# Designing a minibinder against artemin

Artemin is a neurotrophic factor of the GDNF family. The version used here comes from perching birds (Passeriformes) and may represent one domain of the protein. The binding site lies mostly on its β-strands and the adjoining loops.

Target sequence: MLGDNVTTGSPGTAELTEDLLLRAERSPPGGKVRKGRKPSRSTRGRNCHIRNLMVKVRDLGLGFNSDEIVLFKYCSGSCHRARSNYDLTLGSLLRQQLITPGPQERVLSHPCCRPTRYEAVSFMDVENTWQTVEKLSAAECSCIG

Starting binder, a helical protein of 67 residues: SSAESEALFKRIAAALEKYKGNPKAEAMLEHLAKMGKKYKDMPAKHRAQLEQVLDVFETDPDFLANQ

The predicted pose of the binder on its target:
């Protein structure tokens, strides 16, 4: 699960910084100043969503020998708006230092942006064989957890 | 079919004009044109994937920022 913006031995600092960025977007001091703009997805491109990458099959790390470029879809974005009471409580305990993770400990106080459906990717290899790799790309992304 | 292949190449040409001057996009679209020459001989699943790629070029303005 890729919740990953909470890193290492400063557990409150990294998460708090992310929280500040999300709060600023949700409760901007001049929220009414932006009335001439819709709350644009482009200014909030941090929410969980599908992103597209054109990638050479050779670069997929799956050992196929092919010159083809395929579409790899992956999930990207924040799940802080999808936090449950568990996440909010855990975040509070971390900020209060009632939970102090060790240097190698990763604590996630939010769901992860992950595929809820996958799709296959197909291509031709250098031997002119059609290959299909099941569940390679994301078909749908959501906050899980 | 030949009509589907012609439609595919028209979409590729339009995308090349839309992304004129972007070397990464042009290289990808030229690759799609090479694959499109095999379009009528492809299994339907693979043809659908080529169309998905064109859908991205046509509808996702941000995908090249990730390239």
């Amino acid at each position: 699960m890729l919740g990953d913006n909470v890193t290492t031995g400063s557990p409150g600092t990294a998460e708090l910084t992310e929280d500040l960025l999300l709060r600023a977007e949700r409760s901007p001091p001049g929220g009414k100043v932006r009335k001439g703009r819709k709350p644009s997805r482009s200014t909030r491109g941090r929410n969980c969503h599908i992103r597209n990458l054109m990638v050479k099959v050779r670069d997929l790390g799956l050992g196929f020998n092919s010159d083809e470029i395929v579409l790899f879809k992956y999930c990207s974005g924040s799940c802080h708006r999808a936090r449950s009471n568990y996440d909010l409580t855990l975040g509070s305990l971390l900020r209060q230092q009632l939970i102090t993770p060790g240097p190698q400990e990763r604590v996630l106080s939010h769901p992860c942006c992950r595929p809820t459906r996958y799709e296959a990717v197909s291509f031709m290899d250098v031997e002119n064989t059609w290959q299909t790799v099941e569940k390679l790309s994301a078909a749908e992304c959501s906050c899980i957890g | 079919s030949s009509a589907e292949s012609e439609a595919l190449f028209k979409r590729i040409a339009a995308a090349l004009e839309k992304y004129k001057g972007n070397p990464k996009a042009e290289a990808m679209l030229e690759h799609l044109a090479k694959m499109g020459k095999k379009y009528k001989d492809m299994p339907a699943k693979h043809r659908a994937q080529l169309e998905q790629v064109l859908d991205v070029f046509e509808t996702d303005p941000d995908f090249l920022a990730n390239q």

Every structure and binding outcome here is computed, and none has been measured. Each variant adds mutations to the incumbent, the best binder so far, and is compared with it.

## Helices 2 to 4 along the target's strands

Does V53I bring about stronger binding than that of the starting design?

Prediction: Yes, stronger binding results. Val53, in helix 3, rests against the target's Met54. Isoleucine keeps that contact and reaches the target's Val70, while binder Met28 gains contact with the target's Ile69. The extra carbon probably fills this hydrophobic patch more fully. This variant becomes the incumbent.

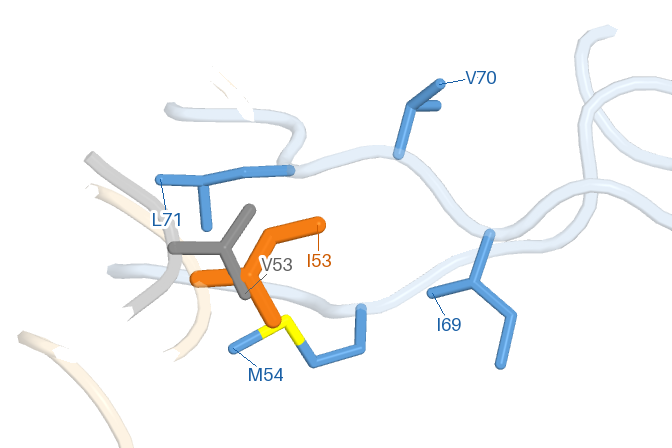
V53I near target Met54, Ile69, Val70 and Leu71, with the old side chain gray, the new one orange and target residues blue. Only one of the repeated predictions is pictured each time, with dashes for its possible hydrogen bonds; the text goes by what most predictions agree on, which may be fewer bonds.

Does M35Y/N66Q help or harm binding?

Prediction: It harms binding. In helix 2, Tyr35 lies against the target's Glu68, as methionine did. In helix 4, Gln66 trades asparagine's hydrogen bond to the target's Tyr74 for packing on its Arg51. Binder Gln67 also loses its bond to the backbone of target Met54. The lost bonds may matter, but neither mutation can be blamed individually.

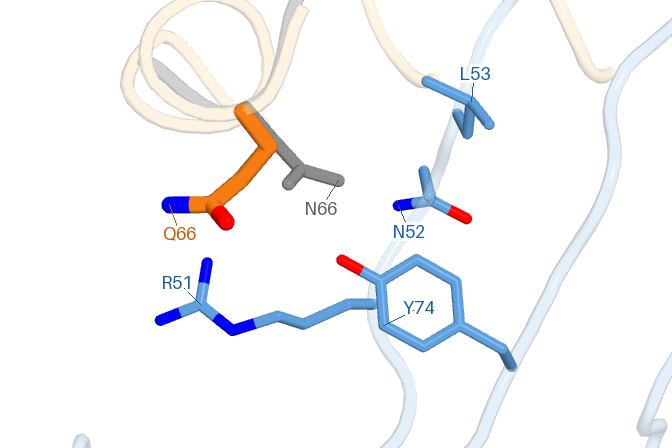
N66Q beside target Arg51, Asn52, Leu53 and Tyr74.

With M35R, is the result a stronger or weaker binder?

Prediction: Neither; it is comparable to before. Arg35 still packs against the target's Glu68, adding a salt bridge to it and a hydrogen bond to the backbone of target Ile69. Binder His46, however, loses its bond to Glu68, so the acid may simply be exchanging partners. Met35 stays.

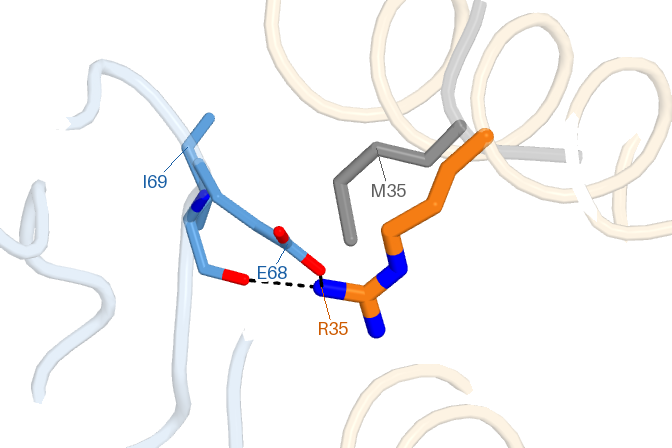
M35R with target Glu68 and Ile69.

Would Q49F make the binder better?

Prediction: Probably not; it looks far worse. Gln49, in helix 3, packs against the target's Val121 and Ser122 and hydrogen-bonds to the Ser122 backbone. Phenylalanine keeps the packing and adds target Ala120, but its ring cannot form that bond. Binder His31 also loses its bond to the backbone of target Ile69. Extra nonpolar contact seems a poor substitute.

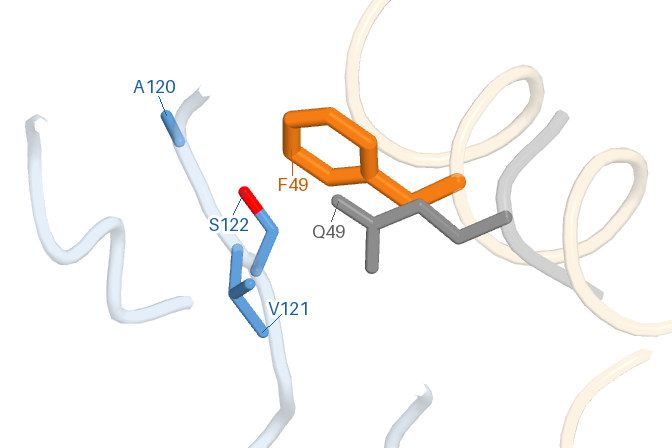
Q49F against target Ala120, Val121 and Ser122.

Is the V56W variant a poorer binder than the incumbent?

Prediction: Yes, a far poorer one. Val56, in helix 3, nestles among the target's Asn52, Met54 and Leu71. With tryptophan, the complex cannot be modelled reliably, so its new contacts are unknown. The large indole ring is plausibly too bulky for the space.

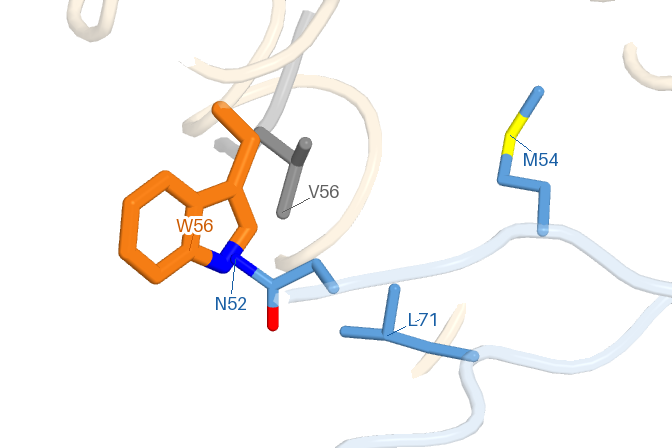
V56W near target Asn52, Met54 and Leu71.

## Around the target's Glu68 and Trp130

Does H31S/N66D bring about stronger binding?

Prediction: No; binding roughly matches the incumbent's. His31, in helix 2, bonds to the backbone of the target's Asp67 and Ile69, whereas the short serine only grazes them. Asp66 replaces a hydrogen bond to the target's Tyr74 with a salt bridge to its Arg51. A loss and a gain may cancel, though neither mutation is tested alone. The pair is not kept.

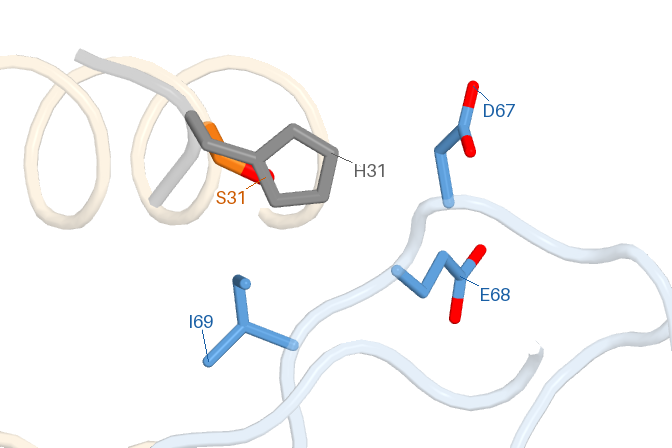
H31S near target Asp67, Glu68 and Ile69.

Does H31Y/H46Y help or harm binding?

Prediction: It helps greatly. Tyr31 keeps the packing and backbone bond at the target's Ile69, though not the contacts with its Asp67 and Glu68. In helix 3, Tyr46 gives up histidine's bond to Glu68 and packs against the target's Phe123 as well as Trp130. Binder Tyr39 now bonds to Glu68 and touches target Met124.

Larger aromatic rings plausibly suit this nonpolar surface, but the credit belongs to the pair. Both mutations join V53I in the incumbent.

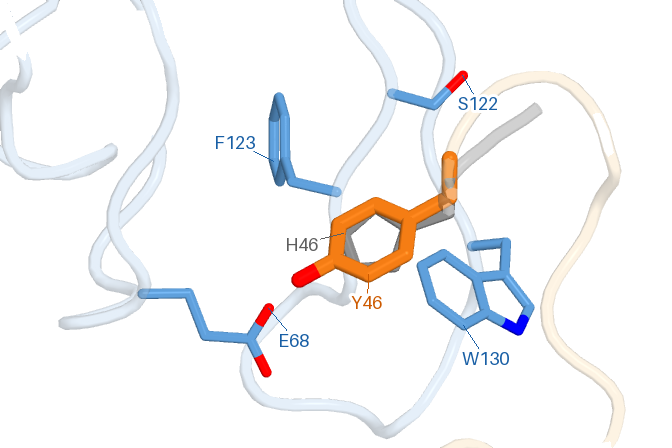
H46Y among target Glu68, Ser122, Phe123 and Trp130.

With M35R added to this new incumbent, is the binder stronger or weaker?

Prediction: Weaker. Met35 now only brushes the target's Glu68, and arginine again forms a salt bridge with it. Binder Tyr31 and Tyr46 also bond to Glu68, but binder Tyr39 loses hold of both that acid and target Met124. As before, arginine seems to displace another partner, this time perhaps a more valuable one.

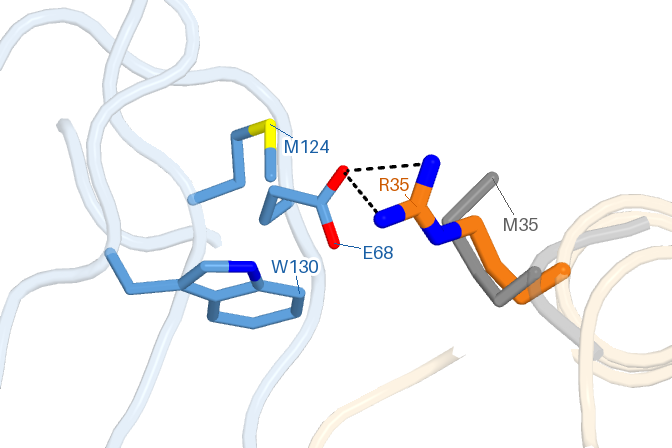
M35R with target Glu68, Met124 and Trp130.

## Helix 1 and the neighborhood of the target's Ser122

Would K10A make the binder better?

Prediction: Probably not; it looks unchanged. Position 10 lies in helix 1, where neither lysine nor alanine makes lasting contact with artemin. The incumbent stands.

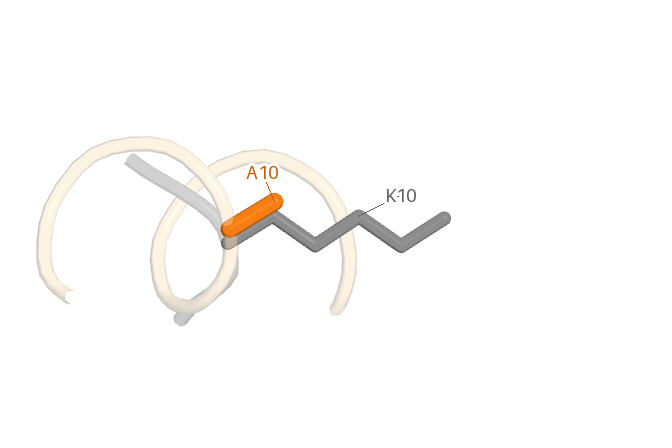
K10A, with no target residue close enough to draw.

Is the K45L variant a poorer binder than the incumbent?

Prediction: No, an equivalent one. Lys45, in helix 3, packs against the target's Ala120 and bonds to its backbone. Leucine loses the bond but touches both Ala120 and target Ser122, which may compensate. Lysine is retained.

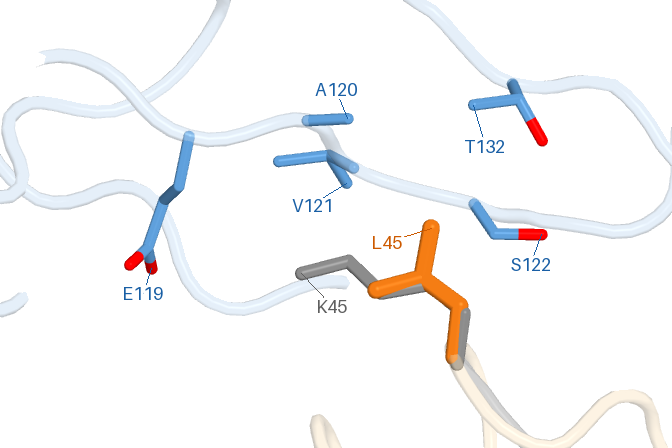
K45L near target Glu119, Ala120, Val121, Ser122 and Thr132.

Does Q49I bring about stronger binding?

Prediction: No, binding weakens sharply. Isoleucine touches the target's Trp130 but abandons glutamine's contacts with target Val121 and Ser122, including the backbone bond. Binder Tyr46 also loses the target's Phe123. Both nonpolar replacements at position 49 remove the same hydrogen bond, suggesting that the amide anchors helix 3 to this strand.

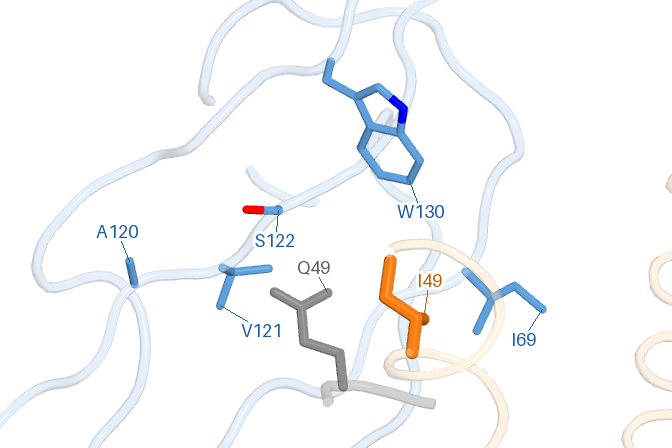
Q49I with target Ile69, Ala120, Val121, Ser122 and Trp130.

## The binder's loops, outer surface and helix 4

Does Y39D help or harm binding?

Prediction: It harms binding severely. From the loop after helix 2, Tyr39 bonds to the target's Glu68 and packs against its Met124 and Trp130. Aspartate keeps no steady hold on any of them. It lacks the ring's reach and nonpolar surface, and Glu68 may repel its negative charge.

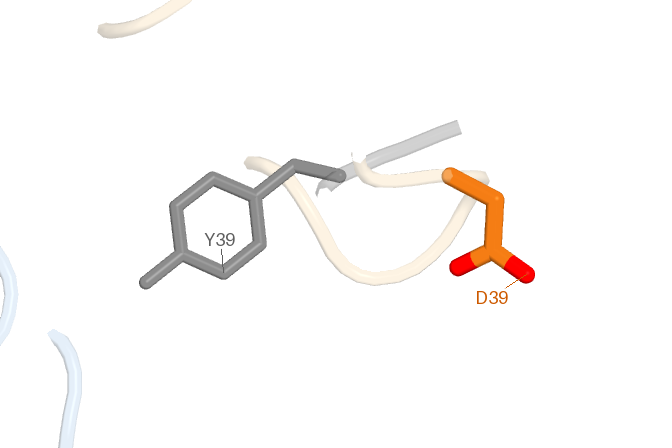
Y39D, with the old binder laid onto the new pose and no target residue close enough to draw.

With K34R, is the result a stronger or weaker binder?

Prediction: Neither; it is much as before. This helix 2 position makes no persistent target contact with either side chain, and the swap preserves its positive charge. Lys34 stays.

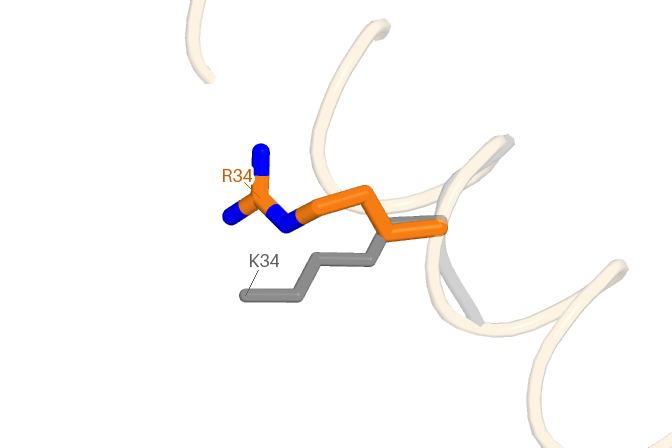
K34R, with no target residue within drawing range.

Would P43L/D62E make the binder better?

Prediction: Probably not; it looks far worse. Pro43, in a loop, rests on the target's Trp130, and Asp62, in helix 4, forms a salt bridge with the target's Arg44. The variant has no trustworthy modelled arrangement. Losing proline could loosen the loop, or the longer acid could misplace the bridge, but the cause is unresolved.

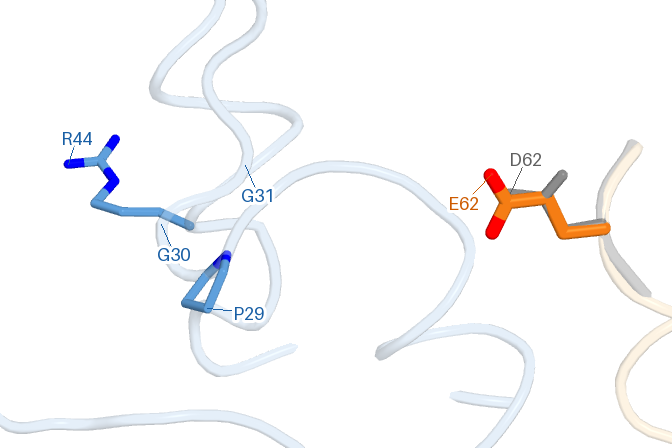
D62E near target Pro29, Gly30, Gly31 and Arg44.

Is the A7E/A33R variant a poorer binder than the incumbent?

Prediction: No, an equivalent one. Positions 7 and 33, in helices 1 and 2, have no stable contact with artemin before or after. The added charges probably face solvent, and they are not carried forward.

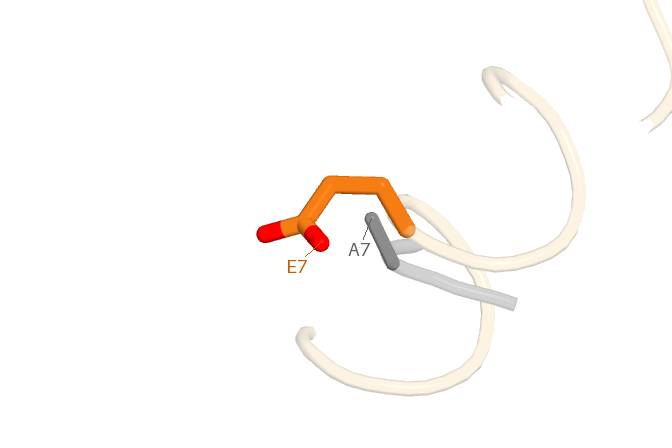
A7E, with no target residue near enough to show.

Does F63Y bring about stronger binding?

Prediction: No, binding weakens. Phe63, in helix 4, packs against the target's Asn52, Leu53 and Met54. Tyrosine loses Leu53 and bonds to the Met54 backbone, and the binder shifts. Binder Gln67 loses its own bond to that backbone, and binder Asn66 releases the target's Arg51. The added hydroxyl appears to disturb more than it contributes.

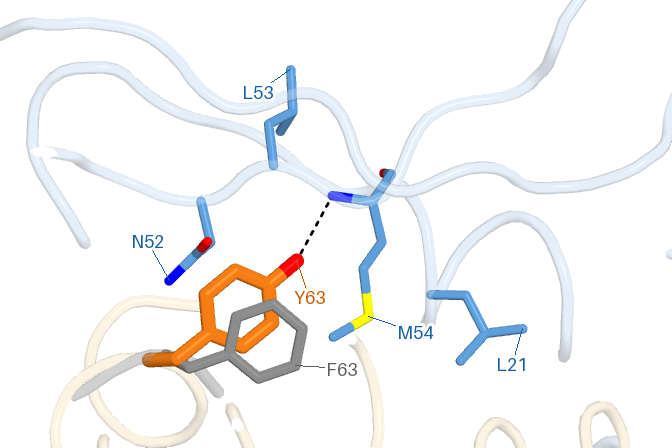
F63Y near target Leu21, Asn52, Leu53 and Met54, with the old binder laid onto the new pose.

## What artemin wants from a binder

The best design overall is H31Y/H46Y/V53I. It has a confidently modelled interface and is predicted to bind far better than the starting design.

Final sequence: SSAESEALFKRIAAALEKYKGNPKAEAMLEYLAKMGKKYKDMPAKYRAQLEQILDVFETDPDFLANQ

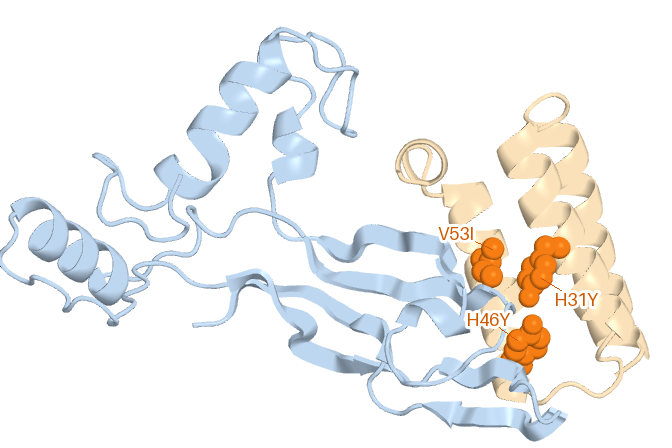
The final complex, with the target pale blue, the binder pale orange and side chains that differ from the start as orange spheres.

The predictions favor well-fitted hydrophobic side chains around the target's Met54 and Leu71: isoleucine at binder position 53, a compact valine at 56 and phenylalanine at 63. They also favor tyrosines at 31 and 46, tested only together, against the target's Ile69 and its Phe123 and Trp130 respectively. Binder Tyr39 links the target's Glu68, Met124 and Trp130, while binder Gln49 supplies an amide for the backbone of target Ser122. Binder Pro43 and Asp62 are best left in place, although their separate contributions are unknown.

The predictions argue against nonpolar replacements at 49, great bulk at 56, a short acid at 39 and an added hydroxyl at 63. Arginine at 35 offers no net gain despite its salt bridge, while the changes tried at 7, 10, 33, 34 and 45 make little difference. A new polar contact is worth judging by what it displaces.